# Fitting a minibinder to an ADP ribosyltransferase domain

This site on an ADP ribosyltransferase domain-containing protein from Actinopolyspora mortivallis mixes oily side chains with charged ones across helices, loops and strands. Covering the oily groups is generally favorable, but stripping water from polar groups has a cost. A binder has to manage both at once.

Target sequence: MALRRYVGEDASTINDTLRNGDAFDREYMSREVEHLRNALDNMPTPENPVVYRDLHVAPENLSKLLDRYVPGETVTEPGFTSASKDLPPEMFGDQPGFERVRMIIDEPKNAVDLEKLNPDEREVLWKNDHRFAVDEVTRDSDGNLKIRLTDVGQKGE

Starting binder, 64 residues in three helices: SEEEKRRLRRRIIELLDELLRIAEERGDEKRASMVYAIKYVHGSLKTEEALRLIIEILEEMLAQ

Computed backbone of the complex, before any changes:
């Protein structure tokens, strides 16, 4: 047994598996996902009325994003979704050649507040398979894509 | 320094291993779930200060 597997699994591996993995990969990860889901049930709900998720999206992936995030529809996110309580600085996270996408997520009532575990990040986190209603998709004057979302609930609820 | 950060990350892994072993021996599902939550967030820690904070939390858990 490779001890490294139990200790070395991180957020990006978990979420890549949930988003892109086959049934075998997801079954392999299922115990860790279950434990993480249970841990989140014991954490406080954020009081923030809105949180922000900023992304850099490669141009070849932008059309896939926009095909999923359609105003008036609901998106199910198979991975654990993170967001920040703080509005990021305008120049923060600029990456040449990538599209900047800001998700503005209203009423994060089903997220949990991770601040006690990582106070520098002021992070909130949703369980995997969470659903968000897409309220609006716009571009600002600088060309940044803005997607306004509302927290709906877990898949199957 | 990058060398110090690597040392601190190694320490975190050691503590997570120990805590998970203890949680499994005790059948302590709540502790096990908290260990997995810390494991999930620790990869996003970038500064020595954040790494040391997580170590303090893990050491406090170990003392219980």
């Amino acid at each position: 047994m490779a001890l490294r597997r139990y200790v070395g699994e991180d957020a990006s591996t978990i979420n890549d598996t949930l988003r892109n993995g086959d049934a075998f990969d997801r079954e392999y990860m299922s115990r860790e996902v279950e434990h993480l889901r249970n841990a989140l049930d014991n954490m406080p709900t954020p009081e923030n009325p809105v949180v922000y998720r900023d992304l850099h999206v490669a141009p070849e992936n932008l059309s896939k994003l926009l095909d999923r995030y359609v105003p008036g529809e609901t998106v199910t996110e198979p991975g654990f979704t993170s967001a920040s309580k703080d509005l990021p600085p305008e120049m923060f996270g600029d990456q040449p050649g990538f599209e900047r996408v800001r998700m503005i997520i209203d009423e994060p009532k089903n997220a949990v507040d991770l601040e006690k575990l990582n106070p520098d990040e002021r992070e909130v986190l949703w369980k995997n398979d969470h659903r968000f209603a897409v309220d609006e998709v716009t571009r600002d004057s600088d060309g940044n894509l803005k997607i306004r979302l509302t927290d709906v609930g877990q898949k199957g609820e | 320094s990058e060398e110090e950060k690597r040392r601190l990350r190694r320490r975190i892994i050691e503590l997570l291993d120990e805590l998970l072993r203890i949680a499994e021996e005790r059948g302590d599902e709540k502790r096990a779930s908290m260990v997995y939550a810390i494991k999930y967030v620790h990869g996003s820690l970038k500064t020595e200060e954040a790494l040391r904070l997580i170590i303090e939390i893990l050491e406090e858990m170990l003392a219980q």

All structures here are computed, and every verdict on binding is a prediction from a modeled interface, not a measurement. Each variant is built on the running best, initially the starting binder, and compared with it. Edits always refer to binder positions.

## 1. S33F and A50N

Together, S33F and A50N are predicted to be deleterious, and the model cannot place the variant reliably. The binder's Ser33, on helix 2, hydrogen-bonds to target His35, while its Ala50, on helix 3, grazes target Asp120. Phenylalanine removes the hydroxyl and adds bulk, but either edit could be responsible.

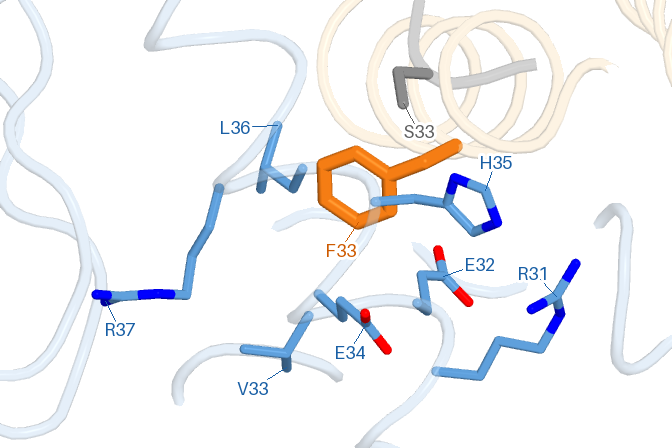
S33F near target Glu32, His35 and Leu36, with the variant laid onto the earlier pose (old side chain gray, new orange, target blue). In every panel, a dashed line is a polar contact in that particular model; a bond that most other predictions lack is treated as absent in the text.

## 2. L16M and A32K

This pair is predicted to be neutral. On binder helix 1, Met16 brushes target Val7, where leucine had no steady contact. On helix 2, Lys32 only skims target His35, as alanine did. Neither longer side chain finds much to hold, and gains and losses elsewhere may offset each other.

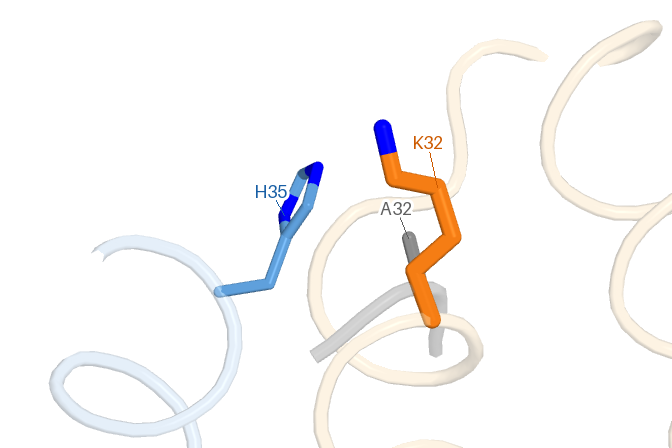
A32K beside target His35.

## 3. I13T and S44F

Combining I13T with S44F is predicted to be deleterious, leaving no dependable binding geometry. The binder's Ile13, on helix 1, rests against target Val7, and its Ser44, on helix 2, hydrogen-bonds to target Asn118. Threonine offers less oily surface and phenylalanine cannot make that bond, so both are suspects.

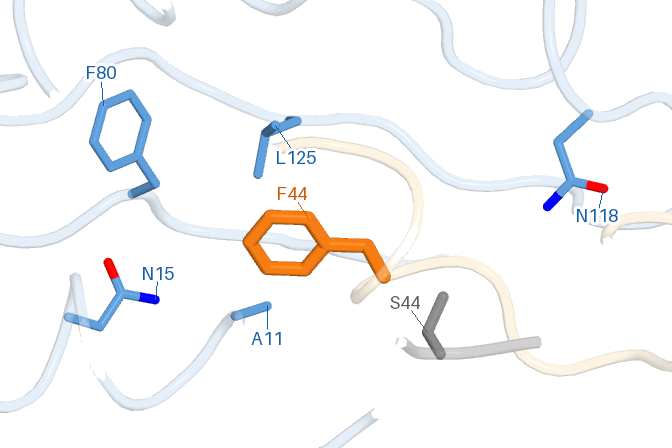
S44F near target Phe80, Asn118 and Leu125.

## 4. Y40G

On its own, Y40G is predicted to be deleterious, with the binder's placement now uncertain. Its Tyr40 reaches from helix 2 to target Ala11, Ile14, Leu36 and Leu125 and hydrogen-bonds to Asn15. The tyrosine probably serves as an anchor, though glycine may also loosen the helix.

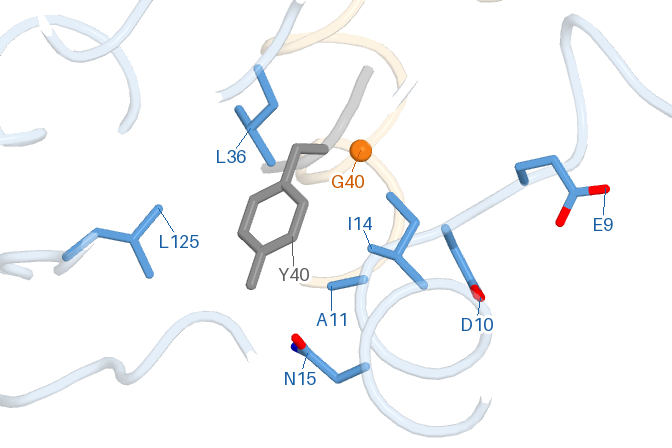
Y40G, laid onto the earlier pose, near target Ala11, Ile14, Asn15, Leu36 and Leu125.

## 5. D17K and K39Y

The variant carrying D17K and K39Y is predicted to be deleterious and yields no trustworthy complex. Binder Asp17 (helix 1) and Lys39 (helix 2) both touch target Val7. The lysine also hydrogen-bonds to the backbone of target Tyr6 and forms a salt bridge with Glu32. One edit reverses a charge and the other removes one, and their effects cannot be separated.

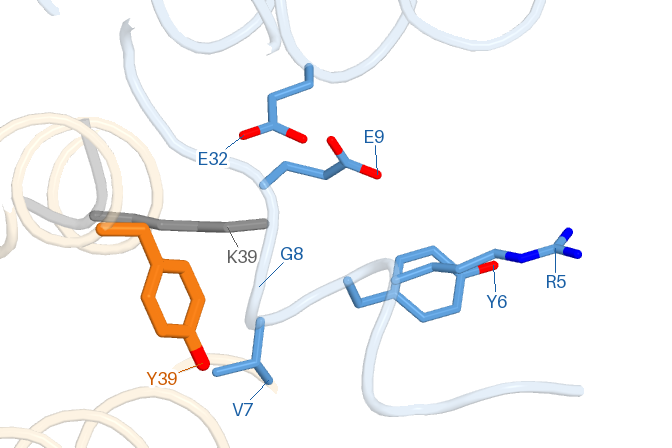
K39Y, laid onto the earlier pose, near target Tyr6, Val7 and Glu32.

## 6. I13R and K39R

These two arginines are predicted to be neutral. The binder's Arg13 keeps isoleucine's contact with target Val7. Its Arg39 gives up the lysine's contacts and forms a salt bridge with target Asp10 instead. With several acids nearby, a positive charge here seems to have a choice of partners.

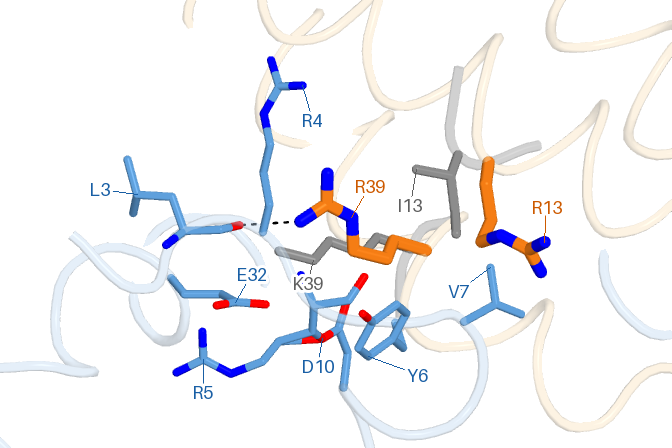
K39R and I13R near target Val7, Asp10 and Glu32.

## 7. Y40F and I57F

Y40F with I57F is predicted to be deleterious, and the pose becomes unreliable. Phenylalanine keeps the ring at binder position 40 but lacks the hydroxyl to bond with target Asn15. That loss is a plausible cause, though the other edit puts a bulky ring on helix 3, where Ile57 only grazed target Lys116.

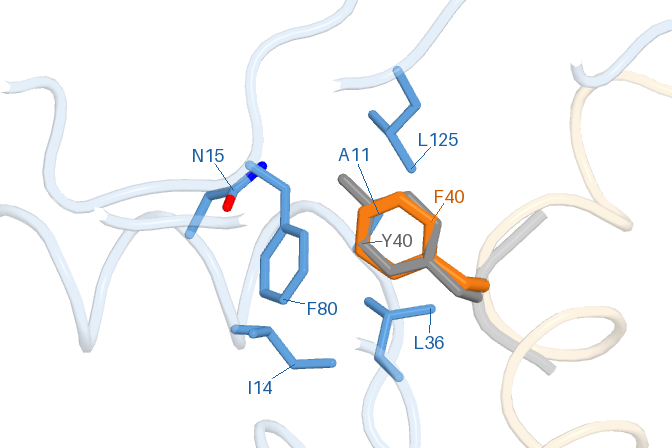
Y40F among target Ile14, Asn15, Leu36 and Leu125.

## 8. A37P and L45F

The outcome of A37P plus L45F is predicted to be deleterious, with no convincing docked structure. The binder's Ala37 lightly touches target Leu36, Ala39, Met43 and Leu117 from within helix 2, which proline could distort. Phenylalanine might also fit poorly where the binder's loop residue Leu45 meets target Asn118.

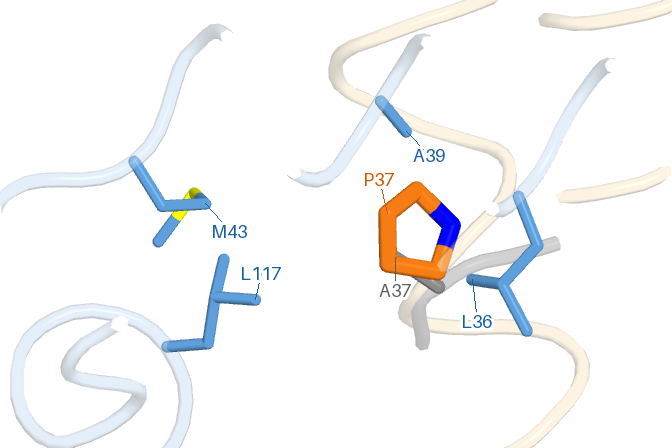
A37P facing target Leu36, Ala39, Met43 and Leu117.

## 9. K46R and I57R

K46R and I57R are jointly predicted to be beneficial. In the binder's loop, Lys46 had no steady contact, whereas Arg46 forms a salt bridge with target Glu121 and a backbone hydrogen bond to Asp120. Arg57 lies against target Lys116 and hydrogen-bonds to its backbone, where isoleucine hardly reached.

Arginine's length and multiple hydrogen-bond donors plausibly suit this acidic target loop. Both edits enter the running best.

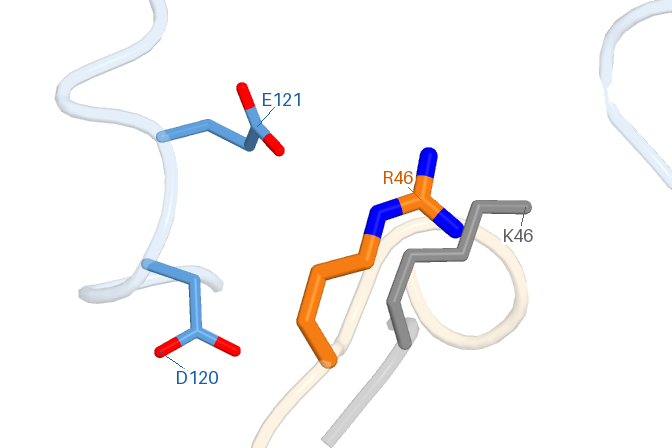
K46R beside target Asp120 and Glu121.

## 10. S33D

The single edit S33D is predicted to be strongly beneficial and is carried forward. The binder's Asp33 hydrogen-bonds to target His35 and touches Ala39, as serine did, but drops serine's additional bond to the His35 backbone.

These contacts do not explain so large a gain. A carboxylate may simply be a better partner for histidine, especially if the ring carries some positive charge.

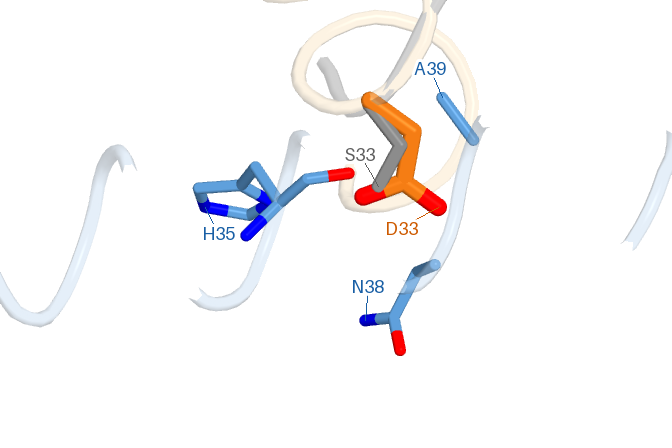
S33D with target His35, Asn38 and Ala39.

## 11. A37L and A50S

Introducing A37L and A50S is predicted to be beneficial, and both join the running best. Where alanine made only glancing contact, the binder's Leu37 nestles against target Leu36, Ala39, Leu40, Met43, Leu114 and Leu117, apparently filling a hydrophobic hollow. Its Ser50 trades alanine's contact with target Pro119 for a hydrogen bond to Asp120. Each change makes chemical sense, but their shares of the gain are unknown.

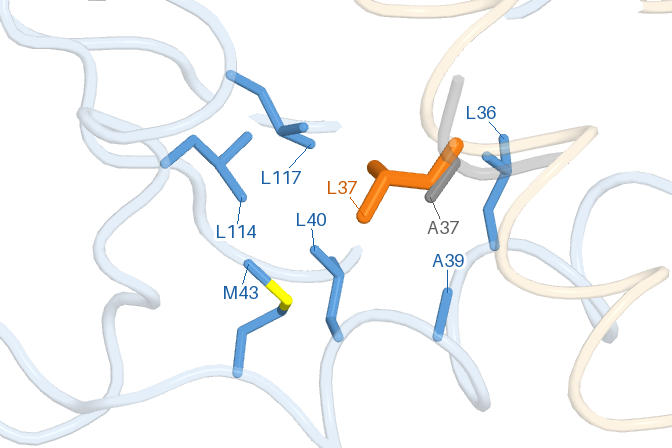
A37L among target Leu36, Ala39, Leu40, Met43, Leu114 and Leu117.

## 12. L16I and S44G

L16I alongside S44G is predicted to be neutral. In the running best, binder Leu16 now touches target Val7 and Ser44 hydrogen-bonds to Asn118. Neither replacement keeps a steady contact. Those interactions may be modest, or a regained salt bridge from binder Lys39 to target Glu32 may compensate.

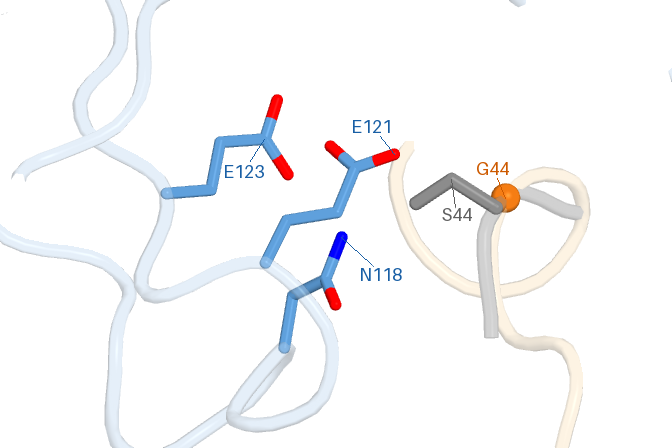
S44G near target Asn118, Glu121 and Glu123.

## 13. S44G and M61I

Paired with M61I, S44G is predicted to be deleterious. Binder Gly44 reaches target Asn118 through a backbone hydrogen bond, and position 61, on helix 3, has no steady contact before or after. Binder Leu37 loses target Leu114, among other losses. Since the previous variant tolerated Gly44, an indirect effect of Ile61 is possible but unproven.

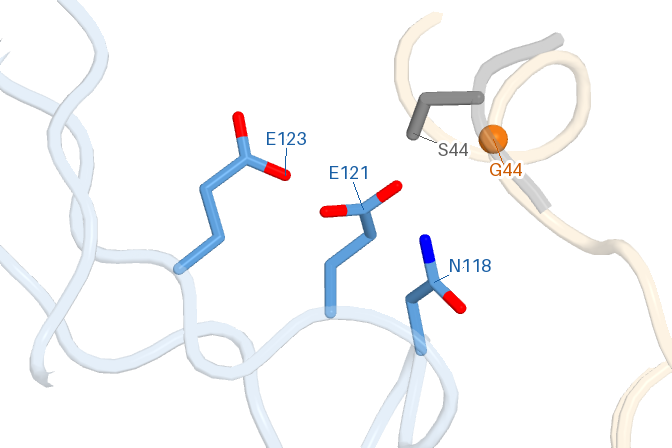
S44G alongside target Asn118, Glu121 and Glu123.

## 14. D33N and S50G

Making D33N and S50G together is predicted to be deleterious. The binder's Asn33 keeps aspartate's contacts, including the bond to target His35, but lacks its charge. Gly50 loses the bond to target Asp120, and binder Arg57 lets go of Lys116. The result fits a role for charge at position 33, though glycine alone could account for it.

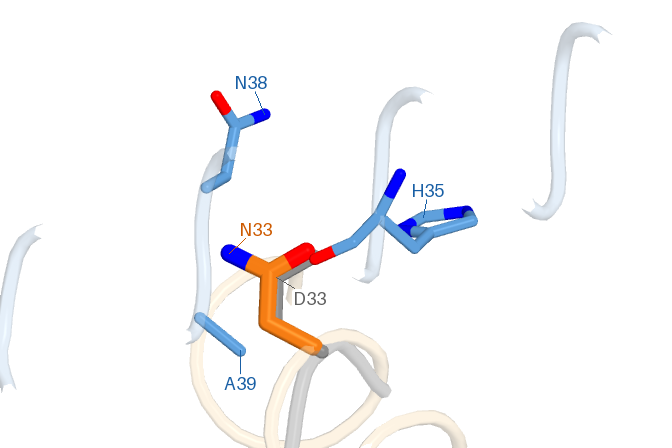
D33N with target His35, Asn38 and Ala39.

## 15. E59K

The charge reversal E59K is predicted to be neutral. Neither side chain at this spot on binder helix 3 steadily touches the target, which probably explains the tolerance.

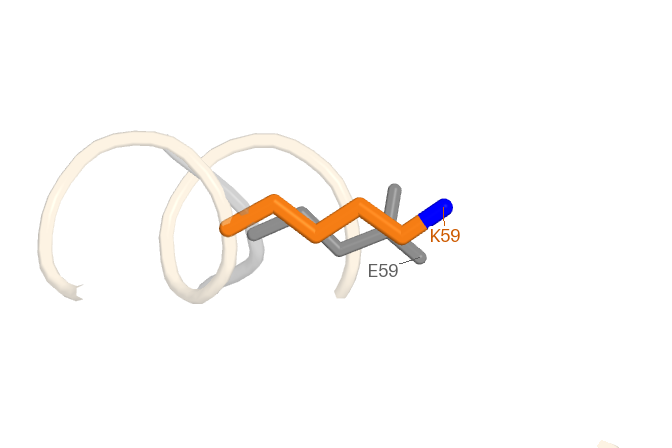
E59K, with no target residue close enough to draw.

## 16. Y40V and T47R

This combination is predicted to be strongly deleterious. The binder's Val40 still touches target Ala11 and Leu36 but loses Ile14, Leu125 and the hydrogen bond to Asn15. In the binder's loop, Arg47 keeps threonine's backbone bond to target Asp120 and replaces its other hydrogen bond with a salt bridge. The shortened anchor is the likelier cause, given the glycine result at position 40.

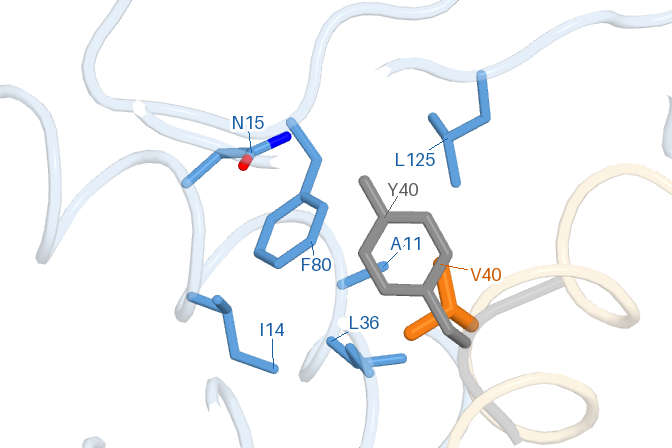
Y40V among target Ala11, Ile14, Asn15, Leu36 and Leu125.

## 17. L16A and M34V

Shrinking two side chains with L16A and M34V is predicted to be deleterious. Binder Ala16 no longer reaches target Val7, and Val34, on helix 2, loses methionine's light touch on target Ala39 and Met43. Binder Leu37 and Ile38 also shed contacts, so the larger residues may help support the neighboring interface.

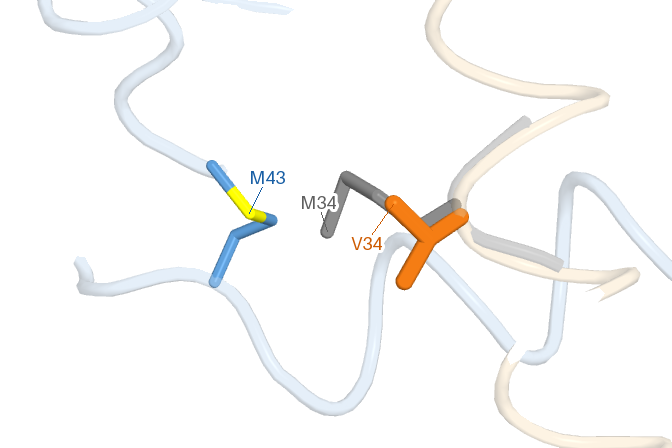
M34V near target Met43.

## 18. R31M

R31M is predicted to be neutral. Neither residue at this position on binder helix 2 engages the target steadily. Binder Arg57 loses its hold on target Lys116 without an evident penalty, which cautions against leaning heavily on that contact.

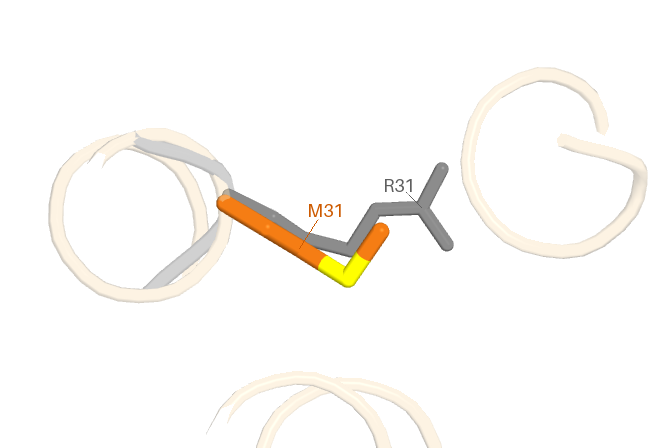
R31M, with no target residue within drawing range.

## 19. E56S

The effect of E56S is predicted to be neutral. Neither glutamate nor serine makes steady target contact from this part of binder helix 3, so the lost charge appears to matter little.

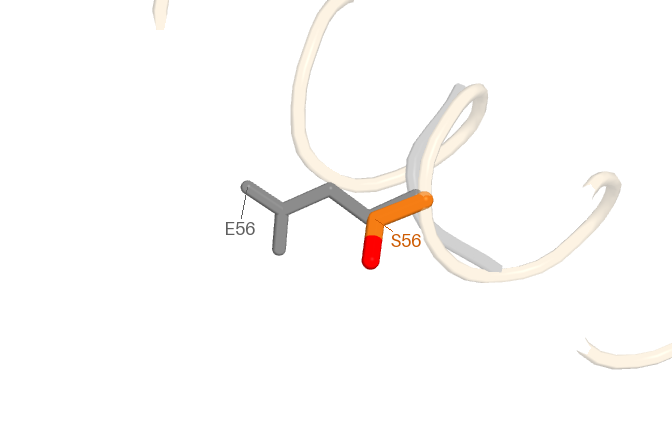
E56S, with no target residue near enough to show.

## What this target wants

The overall best is variant 11, carrying S33D, A37L, K46R, A50S and I57R. It is predicted to bind far better than the start, with a confidently modeled interface.

Final sequence: SEEEKRRLRRRIIELLDELLRIAEERGDEKRADMVYLIKYVHGSLRTEESLRLIIERLEEMLAQ

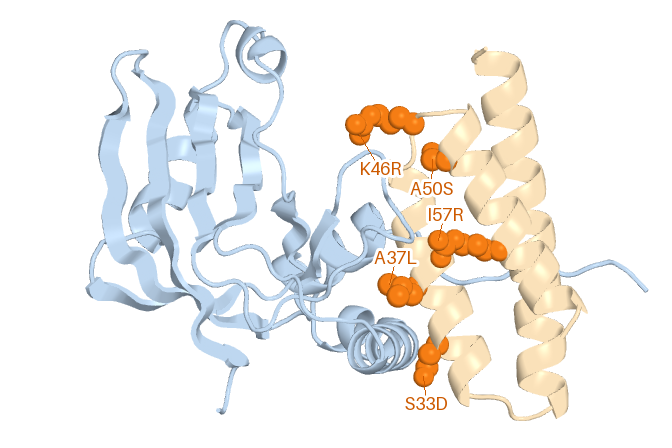
The final complex, with the target pale blue, the binder pale orange and side chains that differ from the start as orange spheres.

The predictions favor an interface centered on binder helix 2. Position 40 suits tyrosine, whose ring meets target Ile14, Leu36 and Leu125 while it bonds to Asn15. Position 33 favors aspartate opposite target His35, the only gain traced to a single edit. Leucine at 37 fits the hydrophobic patch around target Met43 and Leu117, and a positive side chain at 39 suits the nearby acids.

Along the target loop from Lys116 to Glu121, the favored binder offers hydrogen-bond donors: Arg46, Thr47, Ser50 and Arg57. The three edits among these arrived in pairs, so their individual value is less certain.

The predictions argue most clearly against shrinking binder Tyr40. Paired edits also suggest avoiding proline in helix 2, new aromatic rings at polar contacts, and trimming Leu16 and Met34 together. Binder positions 31, 56 and 59 tolerate the substitutions tried, with no predicted gain.